# Minibinder mutations against a Ner winged helix-turn-helix protein

The target is a Ner winged helix-turn-helix DNA-binding domain-containing protein from Rhodobacterales.

Target sequence: MRHNDIPIDRARHARIKCELEIRGLKLTDLAQRIGVGASAVSSVSLGKSRSEKIEKYLASVLNQSVEELFPERYAQSEVAEEQSPGNAVNP

Starting binder: GSSRYKADVWVDDGVLNVVYYKRGKPYLIGIDIKVVNGEIVIKRSIMDYEEYEEYEFDEEEFVRAAKAVGISEENARKLAELVKKLIAQ

Predicted starting complex, target first:
Amino acid sequence: MRHNDIPIDRARHARIKCELEIRGLKLTDLAQRIGVGASAVSSVSLGKSRSEKIEKYLASVLNQSVEELFPERYAQSEVAEEQSPGNAVNP
Amino acid sequence: GSSRYKADVWVDDGVLNVVYYKRGKPYLIGIDIKVVNGEIVIKRSIMDYEEYEEYEFDEEEFVRAAKAVGISEENARKLAELVKKLIAQ
Repeated sequence: MRHNDIPIDRARHARIKCELEIRGLKLTDLAQRIGVGASAVSSVSLGKSRSEKIEKYLASVLNQSVEELFPERYAQSEVAEEQSPGNAVNP
Repeated sequence: GSSRYKADVWVDDGVLNVVYYKRGKPYLIGIDIKVVNGEIVIKRSIMDYEEYEEYEFDEEEFVRAAKAVGISEENARKLAELVKKLIAQ
């Protein structure tokens, strides 16, 4: 597994919380929906840890793609940054 | 070593979060602490992770964070001792 050197992104975290607050939601509500602890969701939102499952759920709730919300993780392909129609996830 | 206890501590949405590496296991433990109607509520859960950076547990930082979510200093210090015991498991 490759380690990513992605720094904490407090601006994105604040934006996520603002958008959730507008919708009457908290990170703890999302944690309950996903079936994980609140610390796990908060950790991913801050960039303290990585989890594709939580990242996709956050993007979905905000009506964004994961590429929009976490461009540093999902924008490694220059040509097919969204739903890569022909790009296989190489084993 | 430097610190006897390693955990990341922060506050988010009124929740005091404590995250630490479970010794000998491929997962993290998350502890969520909050005050609901004047009572301290504590929940532990397993966290999967792809990356994690270890932090030293700073008792004074923990106490400050606990007070920020409405926990008395006396109870914050008791909680700090409990957290240290949980980390050592």

All structures and outcomes here are computed predictions, not measurements, and real binding may differ.

## 1. Positions 51 and 55

The binder receives valine in place of Glu51, which rests against target Arg50, and tryptophan in place of Tyr55, which grazes target Ile8. Predicted affinity increases, making this the reference, the design on which further steps build and against which they are judged.

Val51 keeps the Arg50 contact, Trp55 meets target Met1 and Asn4, and binder Tyr49 settles against target Ala40, Ser51 and Ile54. Either loop mutation could be responsible.

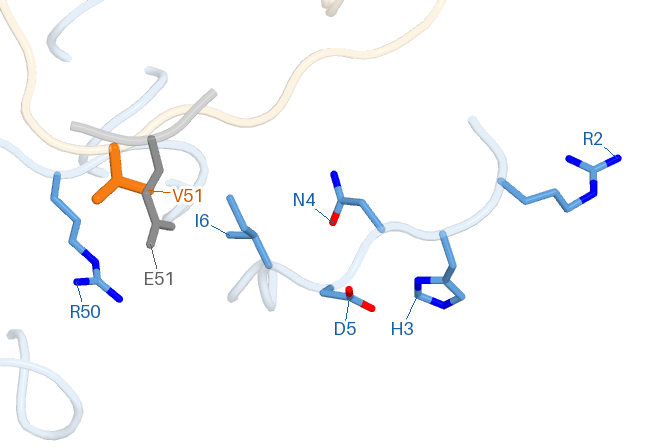
Valine (orange) in place of Glu51 (gray), with target residues in blue, including Arg2, Asn4 and Arg50. Only one of the repeated predictions is pictured each time, with dashes for its possible hydrogen bonds; a bond that most other predictions lack is treated as absent in the text.

## 2. Positions 12 and 50

This step puts asparagine in place of Asp12 and glutamine in place of Glu50. Asp12, on the binder's first strand, hydrogen-bonds to target His13 and Ser42 and forms a salt bridge with Lys17. Glu50 shares a backbone hydrogen bond with target Arg50. The variant is predicted to bind worse.

Asn12 bonds to His13 and Lys17, but the salt bridge and the bonds to Ser42 and Arg50 disappear. Any of these losses may contribute.

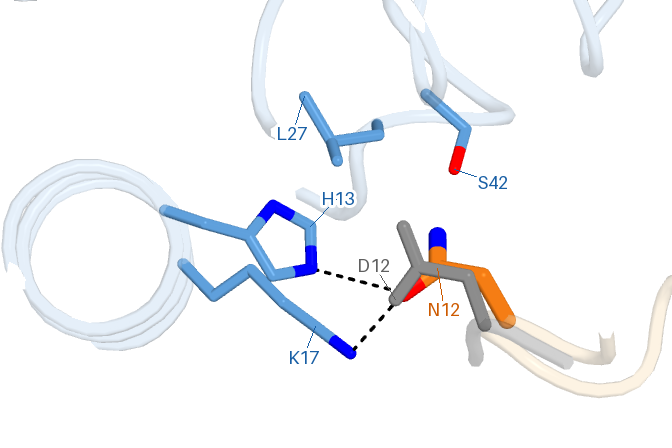
Asparagine in place of Asp12, with target His13, Lys17, Leu27 and Ser42.

## 3. Position 13

Isoleucine goes in place of Asp13, a binder loop residue that pairs with target Lys17 and hydrogen-bonds to the Leu27 backbone. Predicted affinity decreases sharply.

No reliable binding arrangement emerges, plausibly because a hydrocarbon side chain can make neither polar interaction.

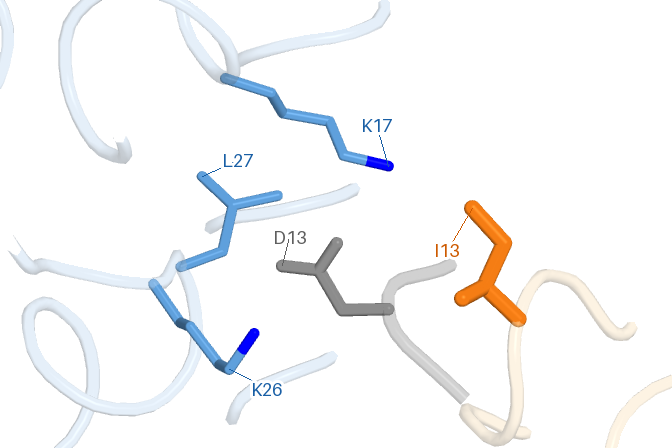
Isoleucine in place of Asp13, overlaid on the reference pose beside target Lys17, Lys26 and Leu27.

## 4. Positions 12 and 52

The binder takes leucine in place of Asp12, the partner of target His13, Lys17 and Ser42, and tryptophan in place of Tyr52, which brushes target Lys48. The pair comes out far behind in the prediction.

The binder's placement becomes uncertain. Leucine probably suits this polar site poorly, though the tryptophan may also matter.

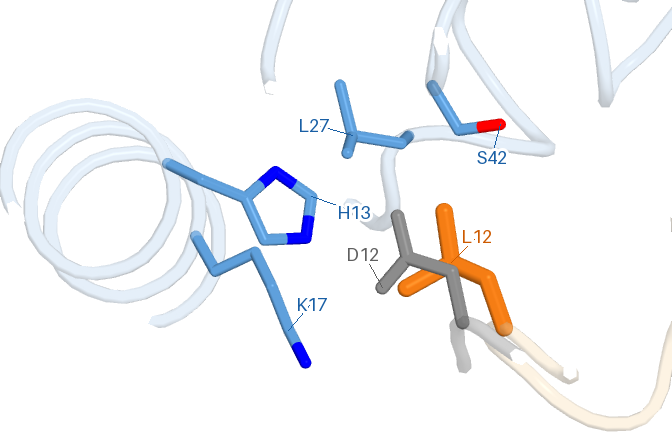
Leucine in place of Asp12, with target His13, Lys17, Leu27 and Ser42.

## 5. Positions 50 and 61

The mutations are tyrosine in place of Glu50, which bonds to target Arg50 near the like-charged target Glu52, and valine in place of Glu61, a helix residue skimming target Met1. Predicted affinity is about unchanged, so the reference stays.

Tyr50 lies against Arg50 without the backbone bond, and Val61 makes no lasting contact. Binder Asp8 and Trp55 lose their packing against target Lys48 and Asn4, respectively. New packing and reduced repulsion may offset the losses.

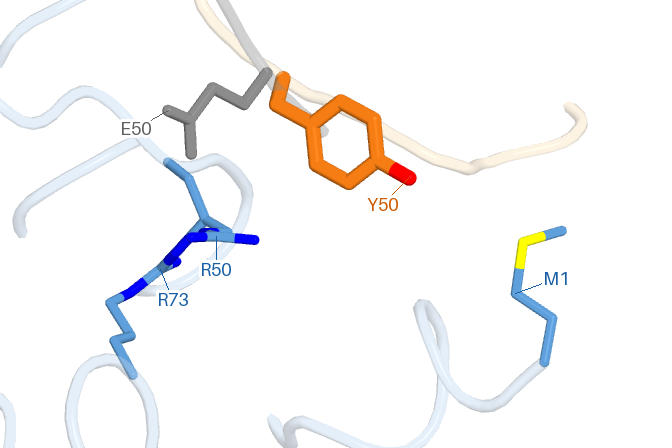
Tyrosine in place of Glu50, with target Met1, Arg50 and Arg73.

## 6. Positions 12 and 32

Alanine in place of Asp12 accompanies phenylalanine in place of Asp32. Asp12 holds target His13, Lys17 and Ser42, while Asp32, on the third strand, hydrogen-bonds to the backbone of target Ala38 and Ser39 and to the Ser39 side chain. The modelled interface deteriorates severely.

The binder cannot be placed with confidence. Removing two sets of hydrogen bonds is the likely cause, with each mutation's share unknown.

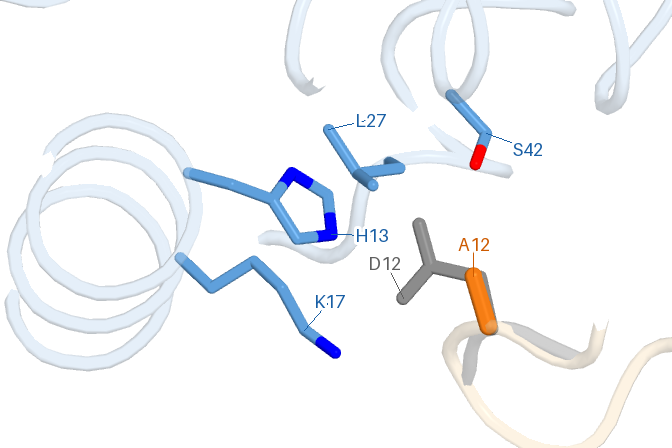
Alanine in place of Asp12, overlaid on the reference pose beside target His13, Lys17, Leu27 and Ser42.

## 7. Positions 43 and 49

This step puts methionine in place of Lys43, which has no stable target contact, and glutamine in place of Tyr49, which lies against target Ala40, Ser51 and Ile54. The design is predicted to bind far better and becomes the reference.

Gln49 still touches Ala40 and Ser51 and adds hydrogen bonds to target Ser49 and the Ala40 backbone. Met43 only grazes target Gly37. Binder Glu50 gains packing against target Arg50, while Asp8 and Trp55 lose the same packing as in step 5. The new bonds are a plausible explanation, but neither mutation is tested alone.

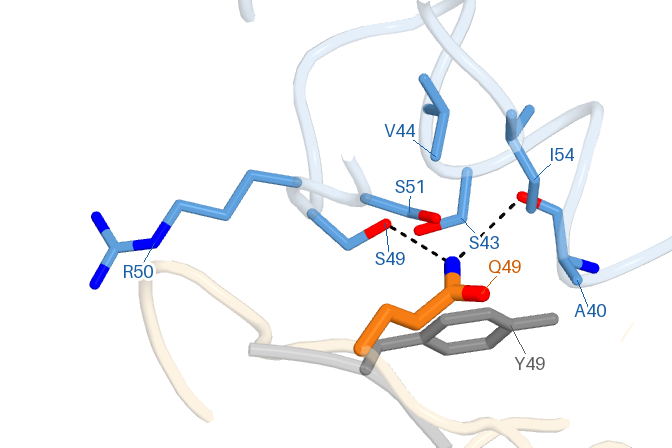
Glutamine in place of Tyr49, with target residues including Ala40, Ser49, Ser51 and Ile54.

## 8. Position 55

Tyrosine goes back in place of Trp55, which leans on target Arg2. The modelled interface improves, and the reference now carries this reversal.

Tyr55 also leans on Arg2, so the contacts do not explain the gain.

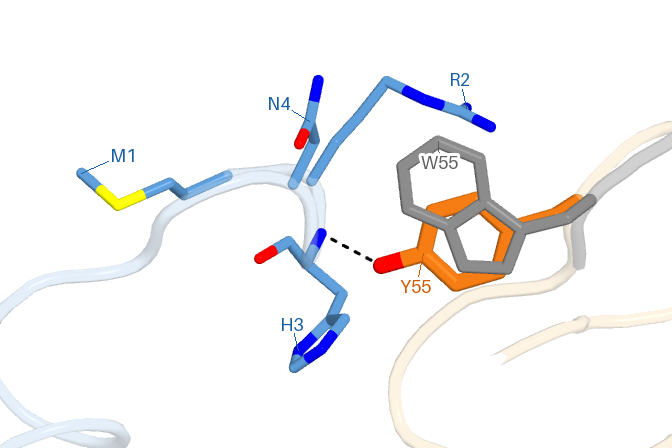
Tyrosine in place of Trp55, with target Met1, Arg2, His3 and Asn4.

## 9. Position 14

The binder gets aspartate in place of Gly14, a loop residue without a consistent target partner. The prediction comes out roughly level, and glycine stays.

Asp14 finds no partner either, which probably explains the tolerance, although neighbouring Asp13 gains a bond to the backbone of target Leu27.

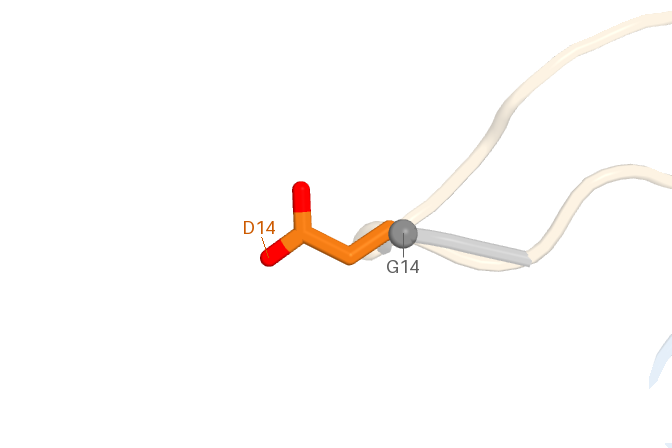
Aspartate in place of Gly14, with no target residue near enough to draw.

## 10. Positions 51 and 53

Tyrosine goes in place of Val51, which lightly touches target Lys48 and Ser49, and proline in place of Glu53, which brushes target Arg2. Predicted affinity decreases.

Tyr51 packs against target Ser43, Lys48 and Ser49. However, binder Glu50 loses its salt bridge to target Arg50, and binder Tyr52 loses its packing against target Gly47 and its backbone bond to Lys48. The bulky ring or the rigid proline may distort the loop.

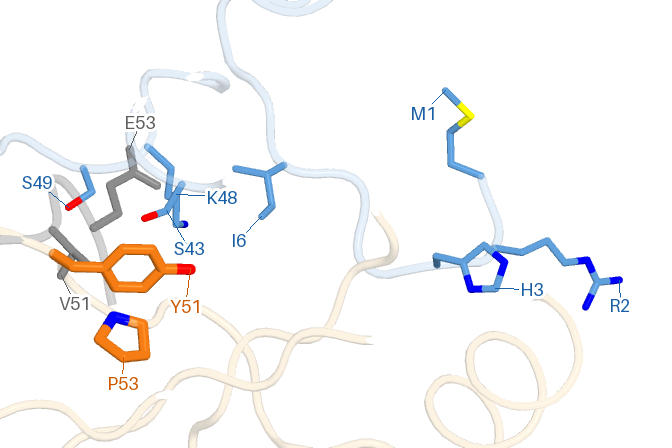
Tyrosine in place of Val51 and proline in place of Glu53, with target residues including Arg2, Ser43, Lys48 and Ser49.

## 11. Positions 49 and 51

The mutations are proline in place of Gln49, which bonds to target Ala40 and Ser49, and glutamate in place of Val51, which skims target Lys48 and Ser49. This variant falls far behind in the prediction.

Pro49 makes no lasting contact, and Glu51 meets target Pro7. Binder Asn17 and Glu50 lose their hydrogen bonds to target Ser39 and Arg50, respectively. Proline cannot reproduce glutamine's bonds, and the wider losses suggest a shifted binder, to which either mutation could contribute.

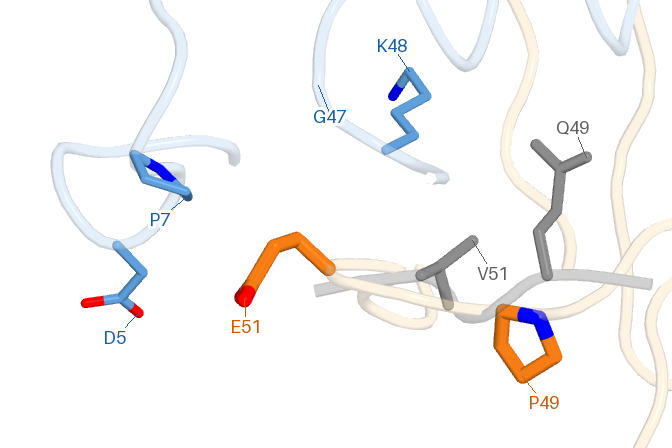
Proline in place of Gln49 and glutamate in place of Val51, with the old binder overlaid on the new pose near target Asp5, Pro7, Gly47 and Lys48.

## 12. Positions 48 and 56

The binder receives glutamate in place of Asp48, which grazes target Ser51, and lysine in place of Glu56, which has no regular partner. Predicted affinity holds about steady, and neither mutation is kept.

Both new residues remain just as peripheral, probably explaining why even a charge reversal passes.

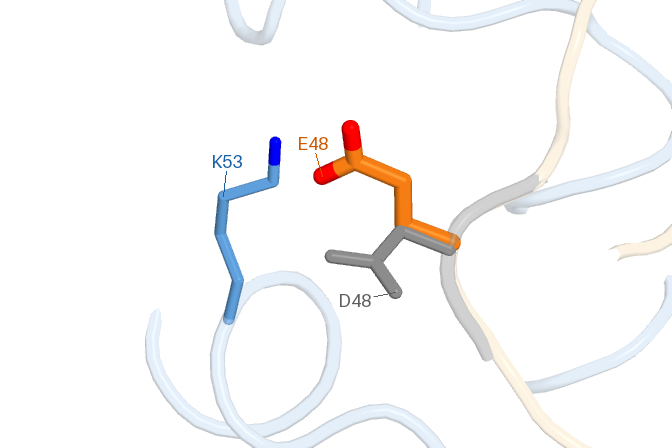
Glutamate in place of Asp48, with target Lys53.

## 13. Positions 13 and 18

Isoleucine in place of Asp13, the partner of target Lys17, is combined with histidine in place of Val18, a second-strand residue just reaching target Ser39. The design is predicted to bind far worse.

Its docking is uncertain. Isoleucine alone has that effect in step 3, so little can be inferred about histidine.

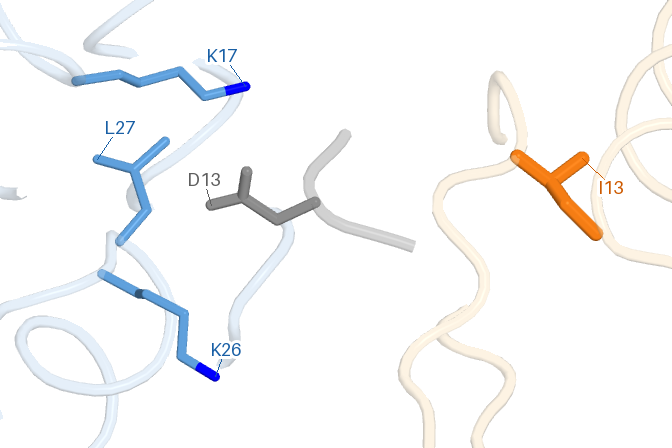
Isoleucine in place of Asp13, superimposed on the reference pose with target Lys17, Lys26 and Leu27.

## 14. Position 49

Glutamate goes in place of Gln49, which hydrogen-bonds to target Ser49 and the Ala40 backbone. The modelled interface deteriorates.

Glu49 touches target Arg50, Ser51 and Ile54 but makes neither bond, and binder Met47 loses its packing against target Ser39. Since the two side chains are similar in size, glutamine's neutral amide, which can donate hydrogen bonds, appears to matter.

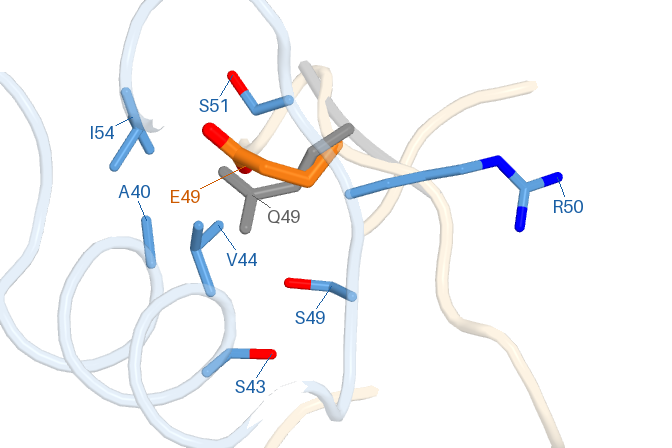
Glutamate in place of Gln49, with target residues including Ala40, Ser49, Arg50 and Ser51.

## 15. Position 13

This step puts methionine in place of Asp13, which forms a salt bridge with target Lys17. Predicted affinity decreases steeply.

Met13 nestles against target Lys17 and Leu27, and binder Trp10 gains contact with target Ser39. As with isoleucine, a hydrophobic side chain seems unable to replace the charge pair.

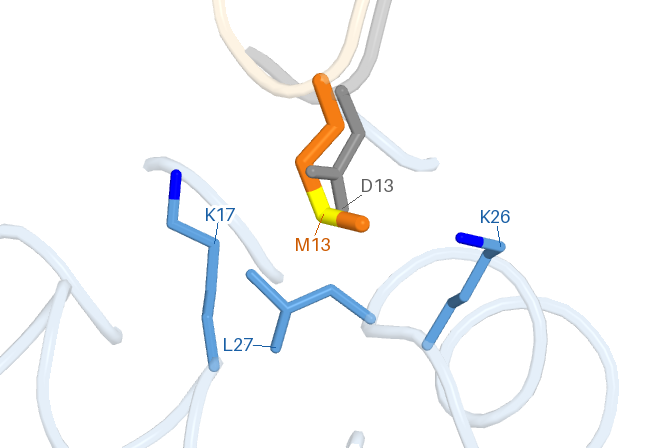
Methionine in place of Asp13, with target Lys17, Lys26 and Leu27.

## 16. Positions 49 and 50

The binder takes phenylalanine in place of Gln49, the partner of target Ala40, Ser49 and Ser51, and tyrosine in place of Glu50, which holds target Arg50 by a backbone bond and a salt bridge. The pair comes out far behind in the prediction.

Phe49 finds no stable contact, Tyr50 only skims the target, and binder Tyr52 loses much of its packing. Tyr50 is tolerated in step 5, which points toward position 49, although that comparison involves a different reference.

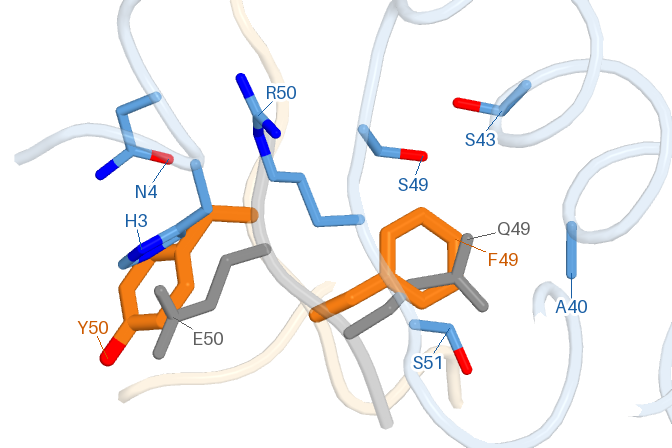
Phenylalanine in place of Gln49 and tyrosine in place of Glu50, with target residues including Ala40, Ser49, Arg50 and Ser51.

## The resulting design

The best design is the reference from step 8, predicted to bind far better than the start, with a confidently modelled interface. It carries methionine in place of Lys43, glutamine in place of Tyr49 and valine in place of Glu51.

Final binder: GSSRYKADVWVDDGVLNVVYYKRGKPYLIGIDIKVVNGEIVIMRSIMDQEVYEEYEFDEEEFVRAAKAVGISEENARKLAELVKKLIAQ

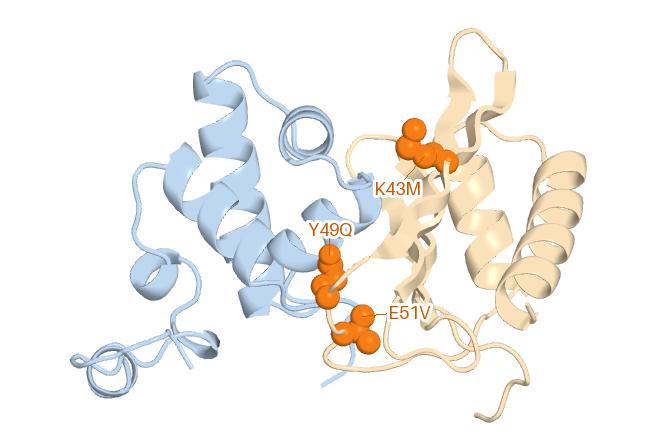
The final complex, with the target pale blue, the binder pale orange and side chains that differ from the start as orange spheres.

## What the predictions favor

The predictions favor aspartates at binder positions 12 and 13, both paired with target Lys17, with Asp12 also bonding to target His13 and Ser42. At position 49 they favor glutamine, whose amide reaches target Ala40 and Ser49.

Binder Asp32 and Asn17 supply polar groups for target Ser39, and binder Asp8 pairs with target Lys48. The large side chains of binder Trp10 and Met47 provide packing, the first around target Ser42 and Leu46, the second against Ser39 and Ala40. Binder Glu50 and Tyr52 bond backbone to backbone with target Arg50 and Lys48. None of these binder residues is mutated alone, so their importance is inferred mainly from the modelled structure.

The predictions argue against hydrophobic residues at position 13 and glutamate at 49. Paired mutations also caution against uncharged residues at 12, proline or phenylalanine at 49, and extra packing that costs the loop around positions 50 to 52 its polar contacts.